Designing an antibody Fv against an ANTAR domain protein from Streptomyces

Target, an ANTAR domain-containing protein (possibly one domain of it): MVEQDDFTDRVTVLRQEVHQLREAVASHAVVDQAIGMVVALGGLRPDEGWQVLKSVSQHTNTKLREVARHLVEWPQRGRLPDDIRRSLETALAARTGTE
Starting antibody Fv, heavy and light variable domains: VH: EVQLQQSGAELVRPGALVKLSCKASGFTSTILQIHWVKQRPEQGLEWIGWILPNNGRTIYDPRFRGKASITADTSSNTAYLQLSSLTSEDAAVYYCATLVFSLDDVSSYWGQGTTLTVSA VL: DIQMTQSPSSLFASLGGKVTITCKASQDIKSVLAWFQHKPGKGPRLLIHYAKFLQPGIPSRFSGSGSGRDYSFSISNLEPEDIATYYCLQLLPPSTFGGGTKLEIK

The predicted pose of the binder on its target:
Amino acid sequence: MVEQDDFTDRVTVLRQEVHQLREAVASHAVVDQAIGMVVALGGLRPDEGWQVLKSVSQHTNTKLREVARHLVEWPQRGRLPDDIRRSLETALAARTGTE
Amino acid sequence: EVQLQQSGAELVRPGALVKLSCKASGFTSTILQIHWVKQRPEQGLEWIGWILPNNGRTIYDPRFRGKASITADTSSNTAYLQLSSLTSEDAAVYYCATLVFSLDDVSSYWGQGTTLTVSA
Amino acid sequence: DIQMTQSPSSLFASLGGKVTITCKASQDIKSVLAWFQHKPGKGPRLLIHYAKFLQPGIPSRFSGSGSGRDYSFSISNLEPEDIATYYCLQLLPPSTFGGGTKLEIK
Repeated sequence: MVEQDDFTDRVTVLRQEVHQLREAVASHAVVDQAIGMVVALGGLRPDEGWQVLKSVSQHTNTKLREVARHLVEWPQRGRLPDDIRRSLETALAARTGTE
Repeated sequence: EVQLQQSGAELVRPGALVKLSCKASGFTSTILQIHWVKQRPEQGLEWIGWILPNNGRTIYDPRFRGKASITADTSSNTAYLQLSSLTSEDAAVYYCATLVFSLDDVSSYWGQGTTLTVSA
Repeated sequence: DIQMTQSPSSLFASLGGKVTITCKASQDIKSVLAWFQHKPGKGPRLLIHYAKFLQPGIPSRFSGSGSGRDYSFSISNLEPEDIATYYCLQLLPPSTFGGGTKLEIK
């Protein structure tokens, strides 16, 4: 076995692991920011933000991380997908208008 | 045109109670938050609390519980800040603001401020 | 409640220079942080929302960054109109202002 080949394989594995860890950290940050944006948009308590995000995900049949990504990108891109926008408005109105 | 119009300056005596108003107009969203902020020159800006006028939900900074009471009249889109047992520490400029926005409009709007003077 | 520590409390800088202001939260605030400019006799002006999104009409020489507990705000190519006090505000209720940074330009 050539030591250079074994070293190269180990470096490749470590680079892949670092990449995977960086992606996991980025995914958690996006969901956290989306929760914060929902809390801010609706004037909600912090614990309510996740519930709204989950409701939008369920009603639009869209993965929660994908809903979160749309929300985080919305201030720069200008619009939400129509189904996400309507579901979010409905979910926020139910919490603000039921009391 | 989006506006937050606040009531005029107040001169009150120590121990009294005052109620300040903030009328919101020109907003197209049903999810409108009204925040109250206290400004004293040497203390900077202090967040008092907020209300969601449509359902009356409020949250206060703990330092203002027992001092401040925030209410709203949904028919007129007006929020109120009531301050009780006034002392010289309550003399300040009070702002209302929207600090979190509609889905269509990411901006903040501030009232002109209401000066509260407390003197014997 | 969440404490916000803003640094520095005052700054002196040169025209055309760059300054950076920081805010540190006592806990994760999920990037729900805004930066405001406040000049005497006027209400505060929103510059940046959600830590990094520049408001319409605000020059691109203003910028924000950060996440979790640590946030930064920068002004490059300083102009005389930038003389003001700057505040961060975290917007997870109950909300909290930073202590402010008074910027003076020489």

ANTAR domains are best known as RNA-binding modules in bacterial gene regulation. The site here is mostly helical. Its greasy middle includes Met37, Val39, Ala40, Leu41, Trp74, Pro75, Leu88 and Leu92, with charges around it at Asp32, Arg85, Glu89 and Glu99. Gly42 and Gly43 follow the first helix, and a loop runs from Arg95 to Glu99. Binder residues carry H: or L:, numbered sequentially along each chain; residues without a prefix are the target's.

The structures are computed, and each verdict is a prediction model's opinion of the interface, not a laboratory measurement.

The starting Fv is our first reference. The first candidate carries three swaps: H:Gln33Lys in CDR-H1, H:Leu103Ile in CDR-H3 and L:Phe53Leu in CDR-L2. In the reference, H:Gln33 hydrogen-bonds to the backbone of target Ala40 and Leu41, H:Leu103 packs among Leu41, Trp74, Leu80, Arg85, Leu88 and Glu89, and L:Phe53 rests on Pro75 and Gln76. The predicted effect is strongly negative, and the reference stays. The model finds no placement it trusts, so no new contacts can be read. One plausible factor is the charge that lysine brings to a spot held by a neutral side chain, but the three swaps cannot be separated.

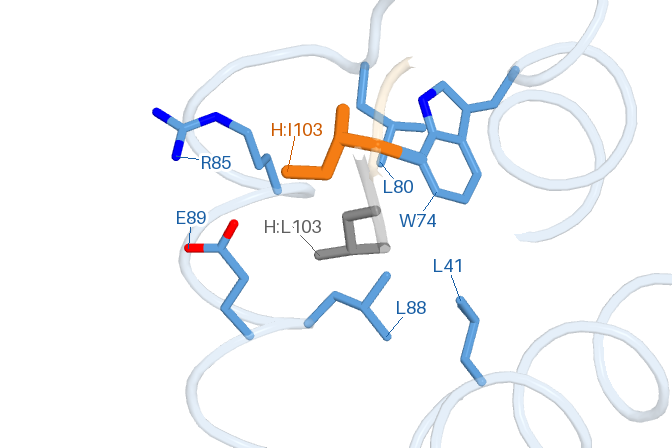
Close-up of H:Leu103Ile, old side chain gray and new one orange, with target residues Leu41, Trp74, Leu80, Arg85, Leu88 and Glu89 in blue. Only one of the repeated predictions is pictured each time, with dashes for its possible hydrogen bonds; only those that persist from model to model count as bonds in the text.

Next come H:Ser102Val and H:Val106Ile in CDR-H3, with L:Tyr50Lys in CDR-L2. H:Ser102 only grazes Leu41 and Trp74, H:Val106 packs against Trp74, and L:Tyr50 covers Met37. This candidate falls far behind in the prediction, so we keep the reference. Again there is no reliable pose to inspect. Lysine's charge is probably a poor match for greasy Met37, though the other swaps may contribute.

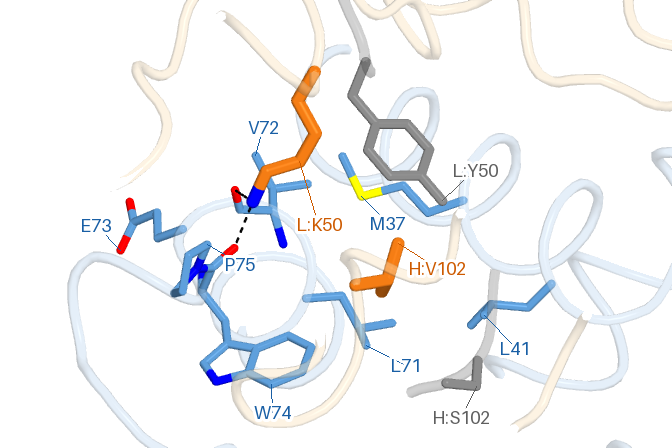
Close-up of L:Tyr50Lys and H:Ser102Val, with target residues including Met37, Leu41, Trp74 and Pro75.

Now two neighbors in CDR-L3 change: L:Leu92Gly and L:Pro93Asp. L:Leu92 packs on target Val39, while L:Pro93 lightly touches Val39, Leu44 and Pro46. Together the swaps are predicted to be severely deleterious, and the reference is unchanged. The pose is not trustworthy. Glycine has no side chain to cover Val39, and aspartate puts a charge beside greasy residues; either could plausibly hurt.

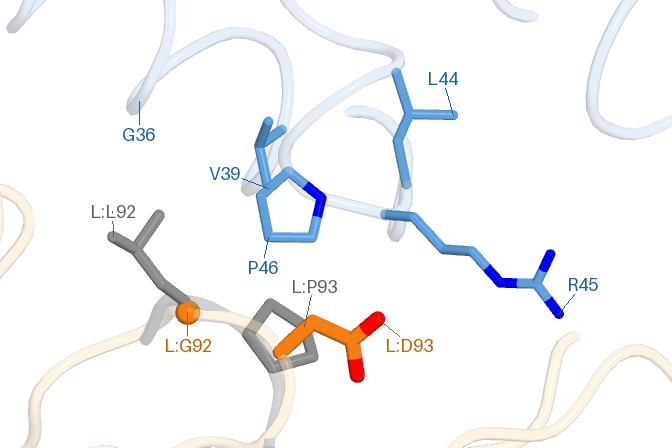
Close-up of L:Pro93Asp and L:Leu92Gly, the variant laid onto the earlier design's pose, near target residues Gly36, Val39, Leu44, Arg45 and Pro46.

The following candidate pairs H:Arg57Lys in CDR-H2 with L:Phe53Thr in CDR-L2. H:Arg57 forms a salt bridge with target Glu48; L:Phe53 still sits on Pro75 and Gln76. This one is predicted to strengthen binding, and both swaps carry forward into a new reference. H:Lys57 now hydrogen-bonds to the backbone of Gly42 and Gly43 and packs on Thr96. L:Thr53 keeps its predecessor's contacts, and L:Pro93 settles onto Val39 and Gly43. A salt bridge from H:Asp104 to Arg85 disappears. The new lysine bonds may outweigh the lost salt bridges, but the pair was tested together.

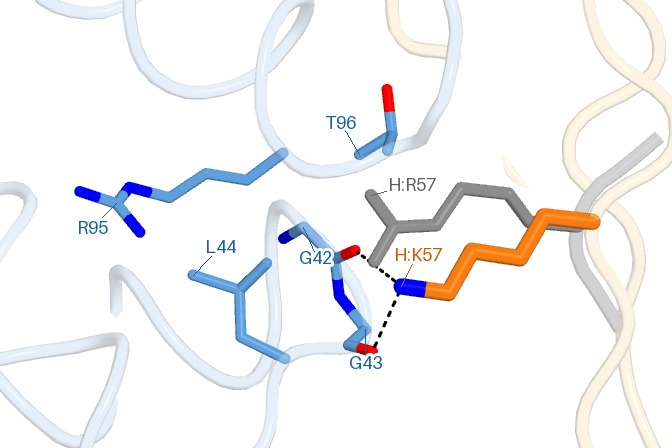
Close-up of H:Arg57Lys, the old binder laid onto the new pose, with target residues Gly42, Gly43, Leu44, Arg95 and Thr96.

On that reference we try H:Val106Leu in CDR-H3 and L:Leu91Phe in CDR-L3. H:Val106 packs on Trp74 and Pro75, and L:Leu91 just brushes Ala40. The candidate comes out behind in the prediction, so neither swap is kept. H:Leu106 holds the same contacts and L:Phe91 now packs on Ala40, but H:Lys57 loses its bond to the Gly42 backbone and L:Pro93 leaves Gly43. Perhaps the bulkier phenylalanine disturbs its surroundings.

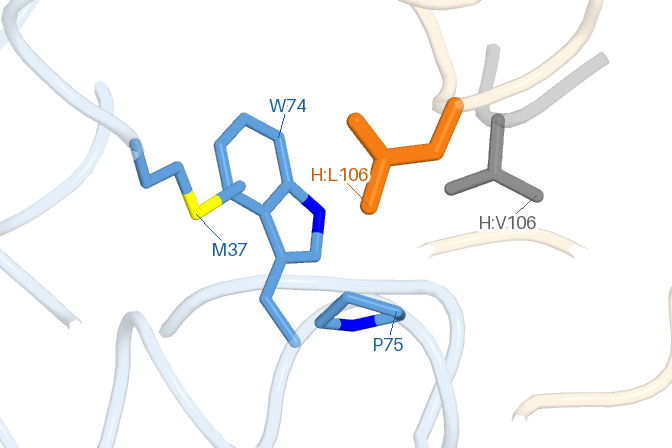
Close-up of H:Val106Leu, with target residues Met37, Trp74 and Pro75.

Then H:Leu52Arg in CDR-H2 joins L:Ser31Asn in CDR-L1. H:Leu52 packs on target Thr96, and L:Ser31 on Gln33. The pair is expected to hurt badly, and the reference stands. With no dependable pose, the contacts offer no explanation, and nothing here says which swap matters more.

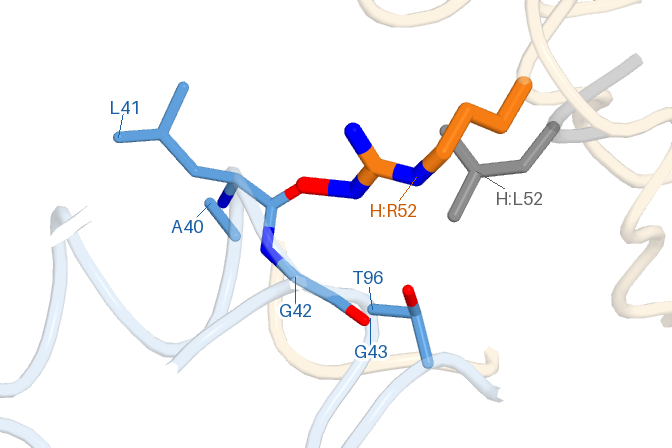
Close-up of H:Leu52Arg, with target residues Ala40, Leu41, Gly42, Gly43 and Thr96.

H:Leu52Arg returns in the next candidate, now with H:Val106Leu and L:Ile29Val, the last in CDR-L1. The reference residues are familiar: H:Leu52 on Thr96, H:Val106 on Trp74 and Pro75, and L:Ile29 without a steady target contact. This time the prediction is positive, and all three swaps become part of the reference. H:Arg52 merely grazes Leu41, Leu92 and Ala93, while H:Leu106 adds Gly78 to its contacts. The H:Asp104 salt bridge with Arg85 reappears; H:Asn55 gives up hydrogen bonds to Thr96, and H:Lys57 no longer packs there. Leucine's extra reach may help at 106, but the gain belongs to the trio.

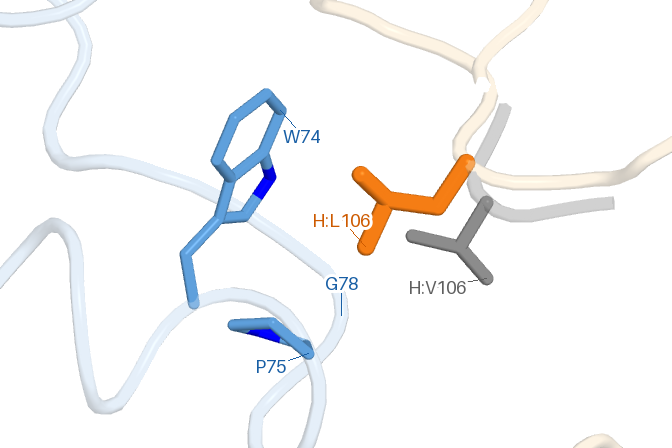
Close-up of H:Val106Leu, with target residues Trp74, Pro75 and Gly78.

We stay in CDR-H3 for H:Val100Leu and H:Ser102Ile. H:Val100 packs on Leu41, and H:Ser102 touches Trp74 only lightly. The candidate is predicted to weaken binding and is set aside. H:Leu100 has no steady target contact, and H:Ile102 still only skims Trp74. H:Phe101 moves onto Ala40 and Leu41, but H:Gln33 loses packing on Leu41, H:Leu103 on Leu88 and H:Leu106 on Gly78. The added bulk may be shifting the loop.

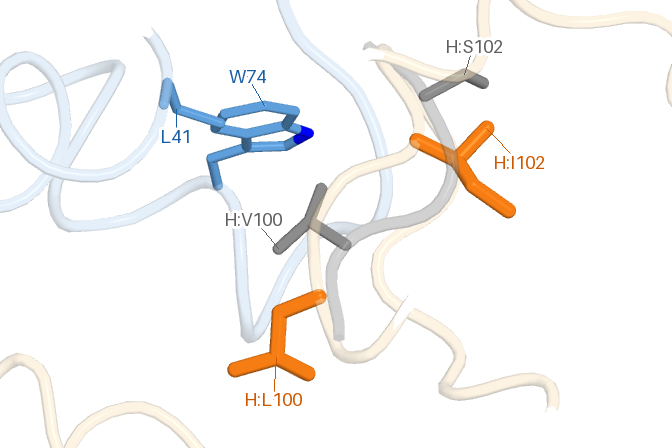
Close-up of H:Val100Leu and H:Ser102Ile, with target residues Leu41 and Trp74.

Another candidate combines H:Lys57Leu in CDR-H2, L:Val32Gln in CDR-L1 and L:Tyr50Met in CDR-L2. H:Lys57 hydrogen-bonds to the backbone of Gly42 and Gly43 and packs on Gly43 and Gly97; L:Val32 covers Gly36 and Met37; L:Tyr50 covers Met37 and Pro75. The predicted effect is negative, and the reference holds. H:Leu57 retains only Gly97, while both light-chain replacements keep their contacts. A likely contributor is that leucine's side chain cannot hydrogen-bond.

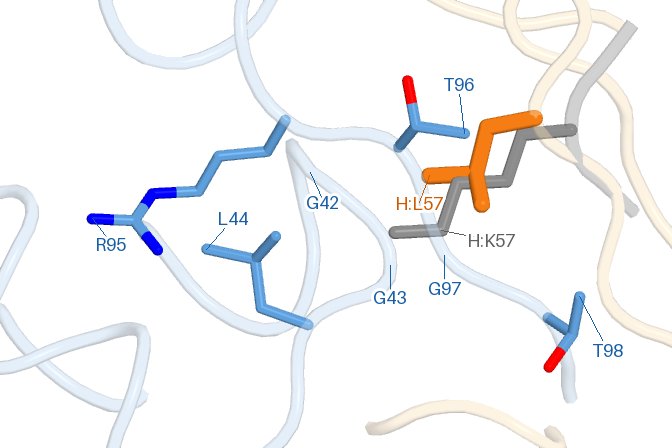
Close-up of H:Lys57Leu, with target residues including Gly42, Gly43, Thr96, Gly97 and Thr98.

What about H:Leu103Met together with L:Val32Leu? H:Leu103 packs on Trp74, Arg85, Leu88 and Glu89, and L:Val32 on Gly36 and Met37. The prediction puts this candidate far behind, so the reference remains. Yet both new side chains keep those same contacts. H:Asp104 loses its salt bridge to Arg85, and L:Pro93 trades Val39 and Gly43 for Ala40. These shifts do not clearly explain so large a drop.

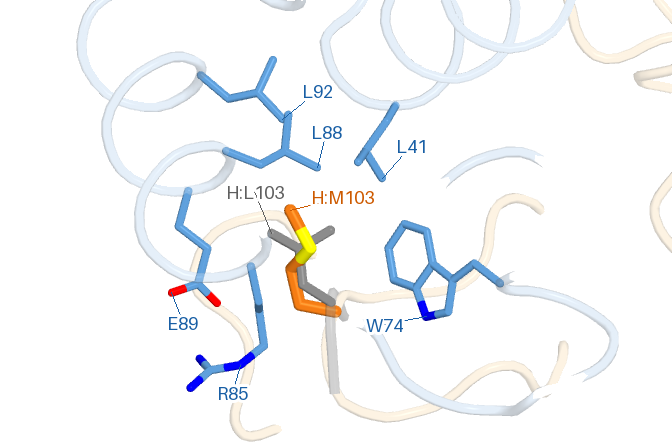
Close-up of H:Leu103Met, with target residues Leu41, Trp74, Arg85, Leu88, Glu89 and Leu92.

Position 103 changes again, with H:Leu103Trp beside H:Thr58Val in CDR-H2. H:Leu103 has the contacts just described; H:Thr58 barely meets Thr98. The candidate is predicted to be beneficial, and both swaps enter the reference. H:Trp103 packs across Leu41, Trp74, Leu80, Arg85, Leu88, Glu89 and Leu92, and its own backbone hydrogen-bonds to Trp74. H:Val58 pairs backbone to backbone with Gly97 and Glu99. H:Asn55 gains bonds to the backbone of Ala93 and Arg95, although H:Asp104 again loses Arg85. Tryptophan's large aromatic surface plausibly suits this greasy patch, but H:Thr58Val shares the result.

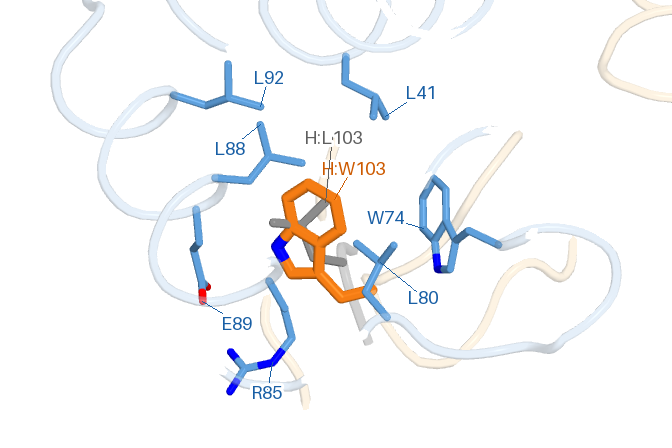
Close-up of H:Leu103Trp, with target residues Leu41, Trp74, Leu80, Arg85, Leu88, Glu89 and Leu92.

Against this reference we test H:Gln33Met and H:Trp103Arg. H:Gln33 still bonds to the backbone of Ala40 and Leu41, and H:Trp103 has the broad contacts just listed. The pair is expected to hurt severely and goes no further. No credible pose emerges. Methionine cannot replace glutamine's side-chain hydrogen bonds, and that may be part of the loss, alongside the vanished tryptophan.

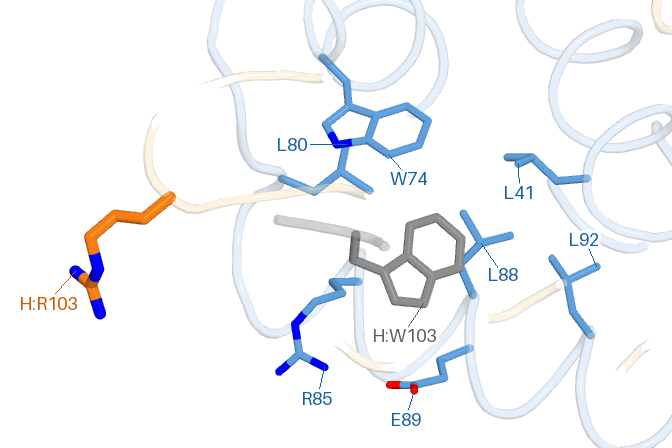
Close-up of H:Trp103Arg, the variant laid onto the earlier design's pose, with target residues Leu41, Trp74, Leu80, Arg85, Leu88, Glu89 and Leu92.

The next swaps are H:Leu106Trp in CDR-H3 and L:Pro93Leu in CDR-L3. H:Leu106 packs on Trp74, Pro75 and Gly78, and L:Pro93 on Val39 and Gly43. The candidate is predicted to be strongly deleterious, leaving the reference in place. H:Trp106 reaches Met37 but leaves Gly78, and L:Leu93 moves to Ala40. H:Gln33 loses its bond to the Ala40 backbone, and H:Asn55 its bond to Ala93. Tryptophan may simply be too large here.

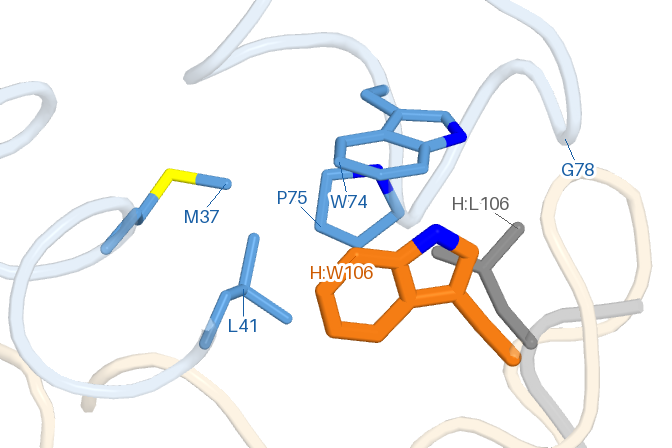
Close-up of H:Leu106Trp, with target residues Met37, Leu41, Trp74, Pro75 and Gly78.

On the light chain, L:Ser31Gly comes with L:Thr53Phe, which restores the starting residue at 53. L:Ser31 packs on target Gln33, and L:Thr53 on Pro75. The pair is predicted to be neutral, and the reference is retained. L:Gly31 only grazes Gln33, while L:Phe53 covers both Pro75 and Gln76. A small loss and a small gain may cancel.

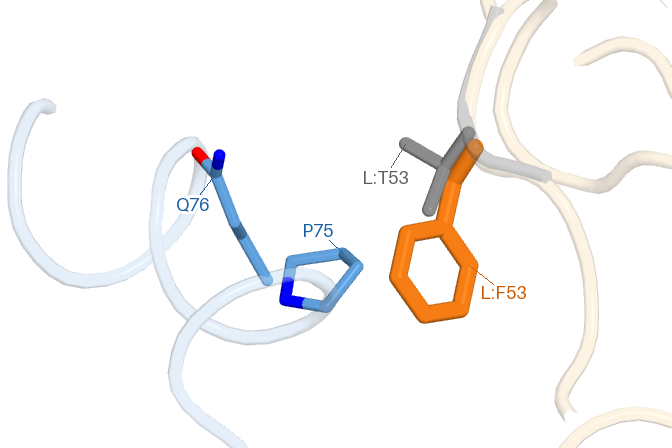
Close-up of L:Thr53Phe, with target residues Pro75 and Gln76.

We return to L:Pro93 with L:Pro93Gly, plus H:Thr30Pro in CDR-H1. L:Pro93 packs on Val39 and Gly43; H:Thr30 has no steady target contact. This candidate comes out behind, and the reference is kept. L:Gly93 touches nothing steadily, and H:Pro30 is equally detached. H:Lys57 gains bonds to the Gly42 and Gly43 backbone but loses its salt bridge with Glu99, and H:Asn55 loses Arg95. Glycine's missing side chain is a reasonable suspect.

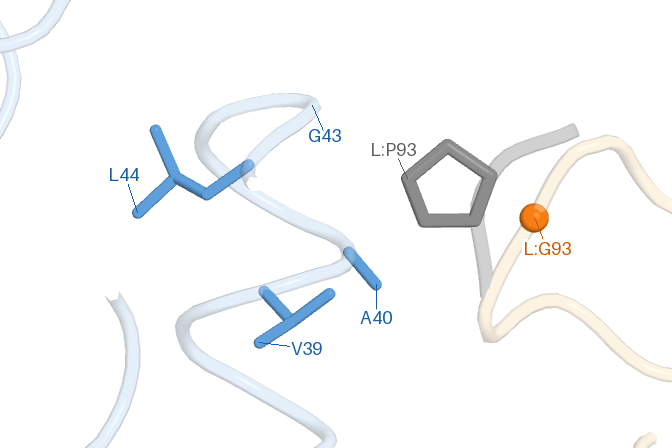
Close-up of L:Pro93Gly, with target residues Val39, Ala40, Gly43 and Leu44.

Finally, three heavy-chain swaps arrive together: H:Leu32Tyr in CDR-H1, H:Arg52Phe in CDR-H2 and H:Ser102Arg in CDR-H3. H:Leu32 grazes Leu41 and Trp74, H:Arg52 now hydrogen-bonds to the Leu41 backbone, and H:Ser102 skims Trp74. The predicted effect is heavily negative, so none is adopted. H:Phe52 packs on Thr96, H:Tyr32 has no steady contact, and H:Arg102 still skims Trp74. H:Asn55 exchanges its bonds to Ala93 and Arg95 for one to Thr96. Phenylalanine cannot make arginine's side-chain hydrogen bond, which may account for some of the drop.

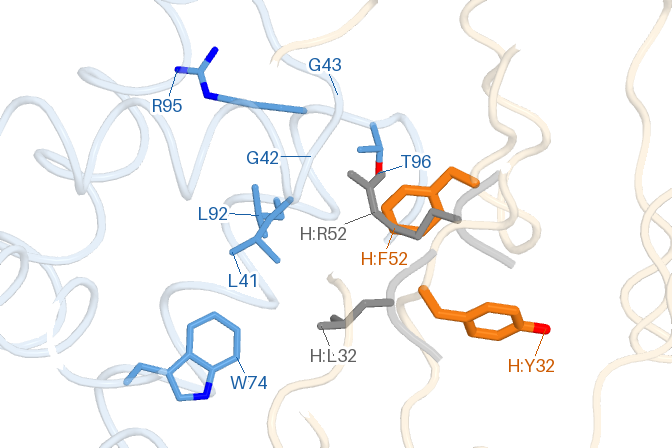
Close-up of H:Arg52Phe and H:Leu32Tyr, with target residues including Leu41, Trp74, Leu92, Arg95 and Thr96.

The last reference is therefore the overall best, predicted to be far better than the start. It carries H:Leu52Arg, H:Arg57Lys, H:Thr58Val, H:Leu103Trp, H:Val106Leu, L:Ile29Val and L:Phe53Thr.

Final antibody Fv, heavy and light variable domains: VH: EVQLQQSGAELVRPGALVKLSCKASGFTSTILQIHWVKQRPEQGLEWIGWIRPNNGKVIYDPRFRGKASITADTSSNTAYLQLSSLTSEDAAVYYCATLVFSWDDLSSYWGQGTTLTVSA VL: DIQMTQSPSSLFASLGGKVTITCKASQDVKSVLAWFQHKPGKGPRLLIHYAKTLQPGIPSRFSGSGSGRDYSFSISNLEPEDIATYYCLQLLPPSTFGGGTKLEIK

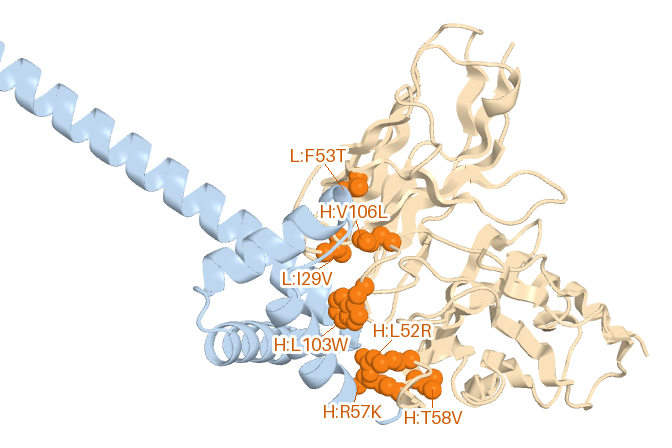
The whole final complex, target pale blue and binder pale orange, with side chains that differ from the start shown as orange spheres.

So what does this target want from a binder? The predictions favor a broad greasy anchor at H:103, where tryptophan spans Trp74, Leu88 and Leu92; candidates with isoleucine, methionine or arginine there all fall far behind, though always with a partner swap. At H:106 they favor a mid-sized greasy side chain such as leucine on Trp74 and Pro75, with tryptophan probably too big. H:Gln33 looks worth keeping for its bonds to the Ala40 and Leu41 backbone, since both candidates that replace it fail badly.

Along CDR-H2, polar side chains suit the exposed backbone: lysine at H:57 near Gly42, Gly43 and Glu99, asparagine at H:55, and arginine at H:52, although that arginine also appears in one failed candidate. On the light chain, L:Pro93 packs on Val39 and Gly43, and every candidate replacing it loses ground. L:Leu92 covers Val39, and L:Tyr50 covers Met37 and Pro75; both seem best left greasy or aromatic. L:Lys30 faces Asp32 in a salt bridge and was never varied. L:53 is tolerant, taking threonine or phenylalanine about equally well.

What to avoid, with the doubt that shared swaps impose, is charge against the greasy center, glycine where a side chain covers Val39, and extra bulk in the tight parts of CDR-H3.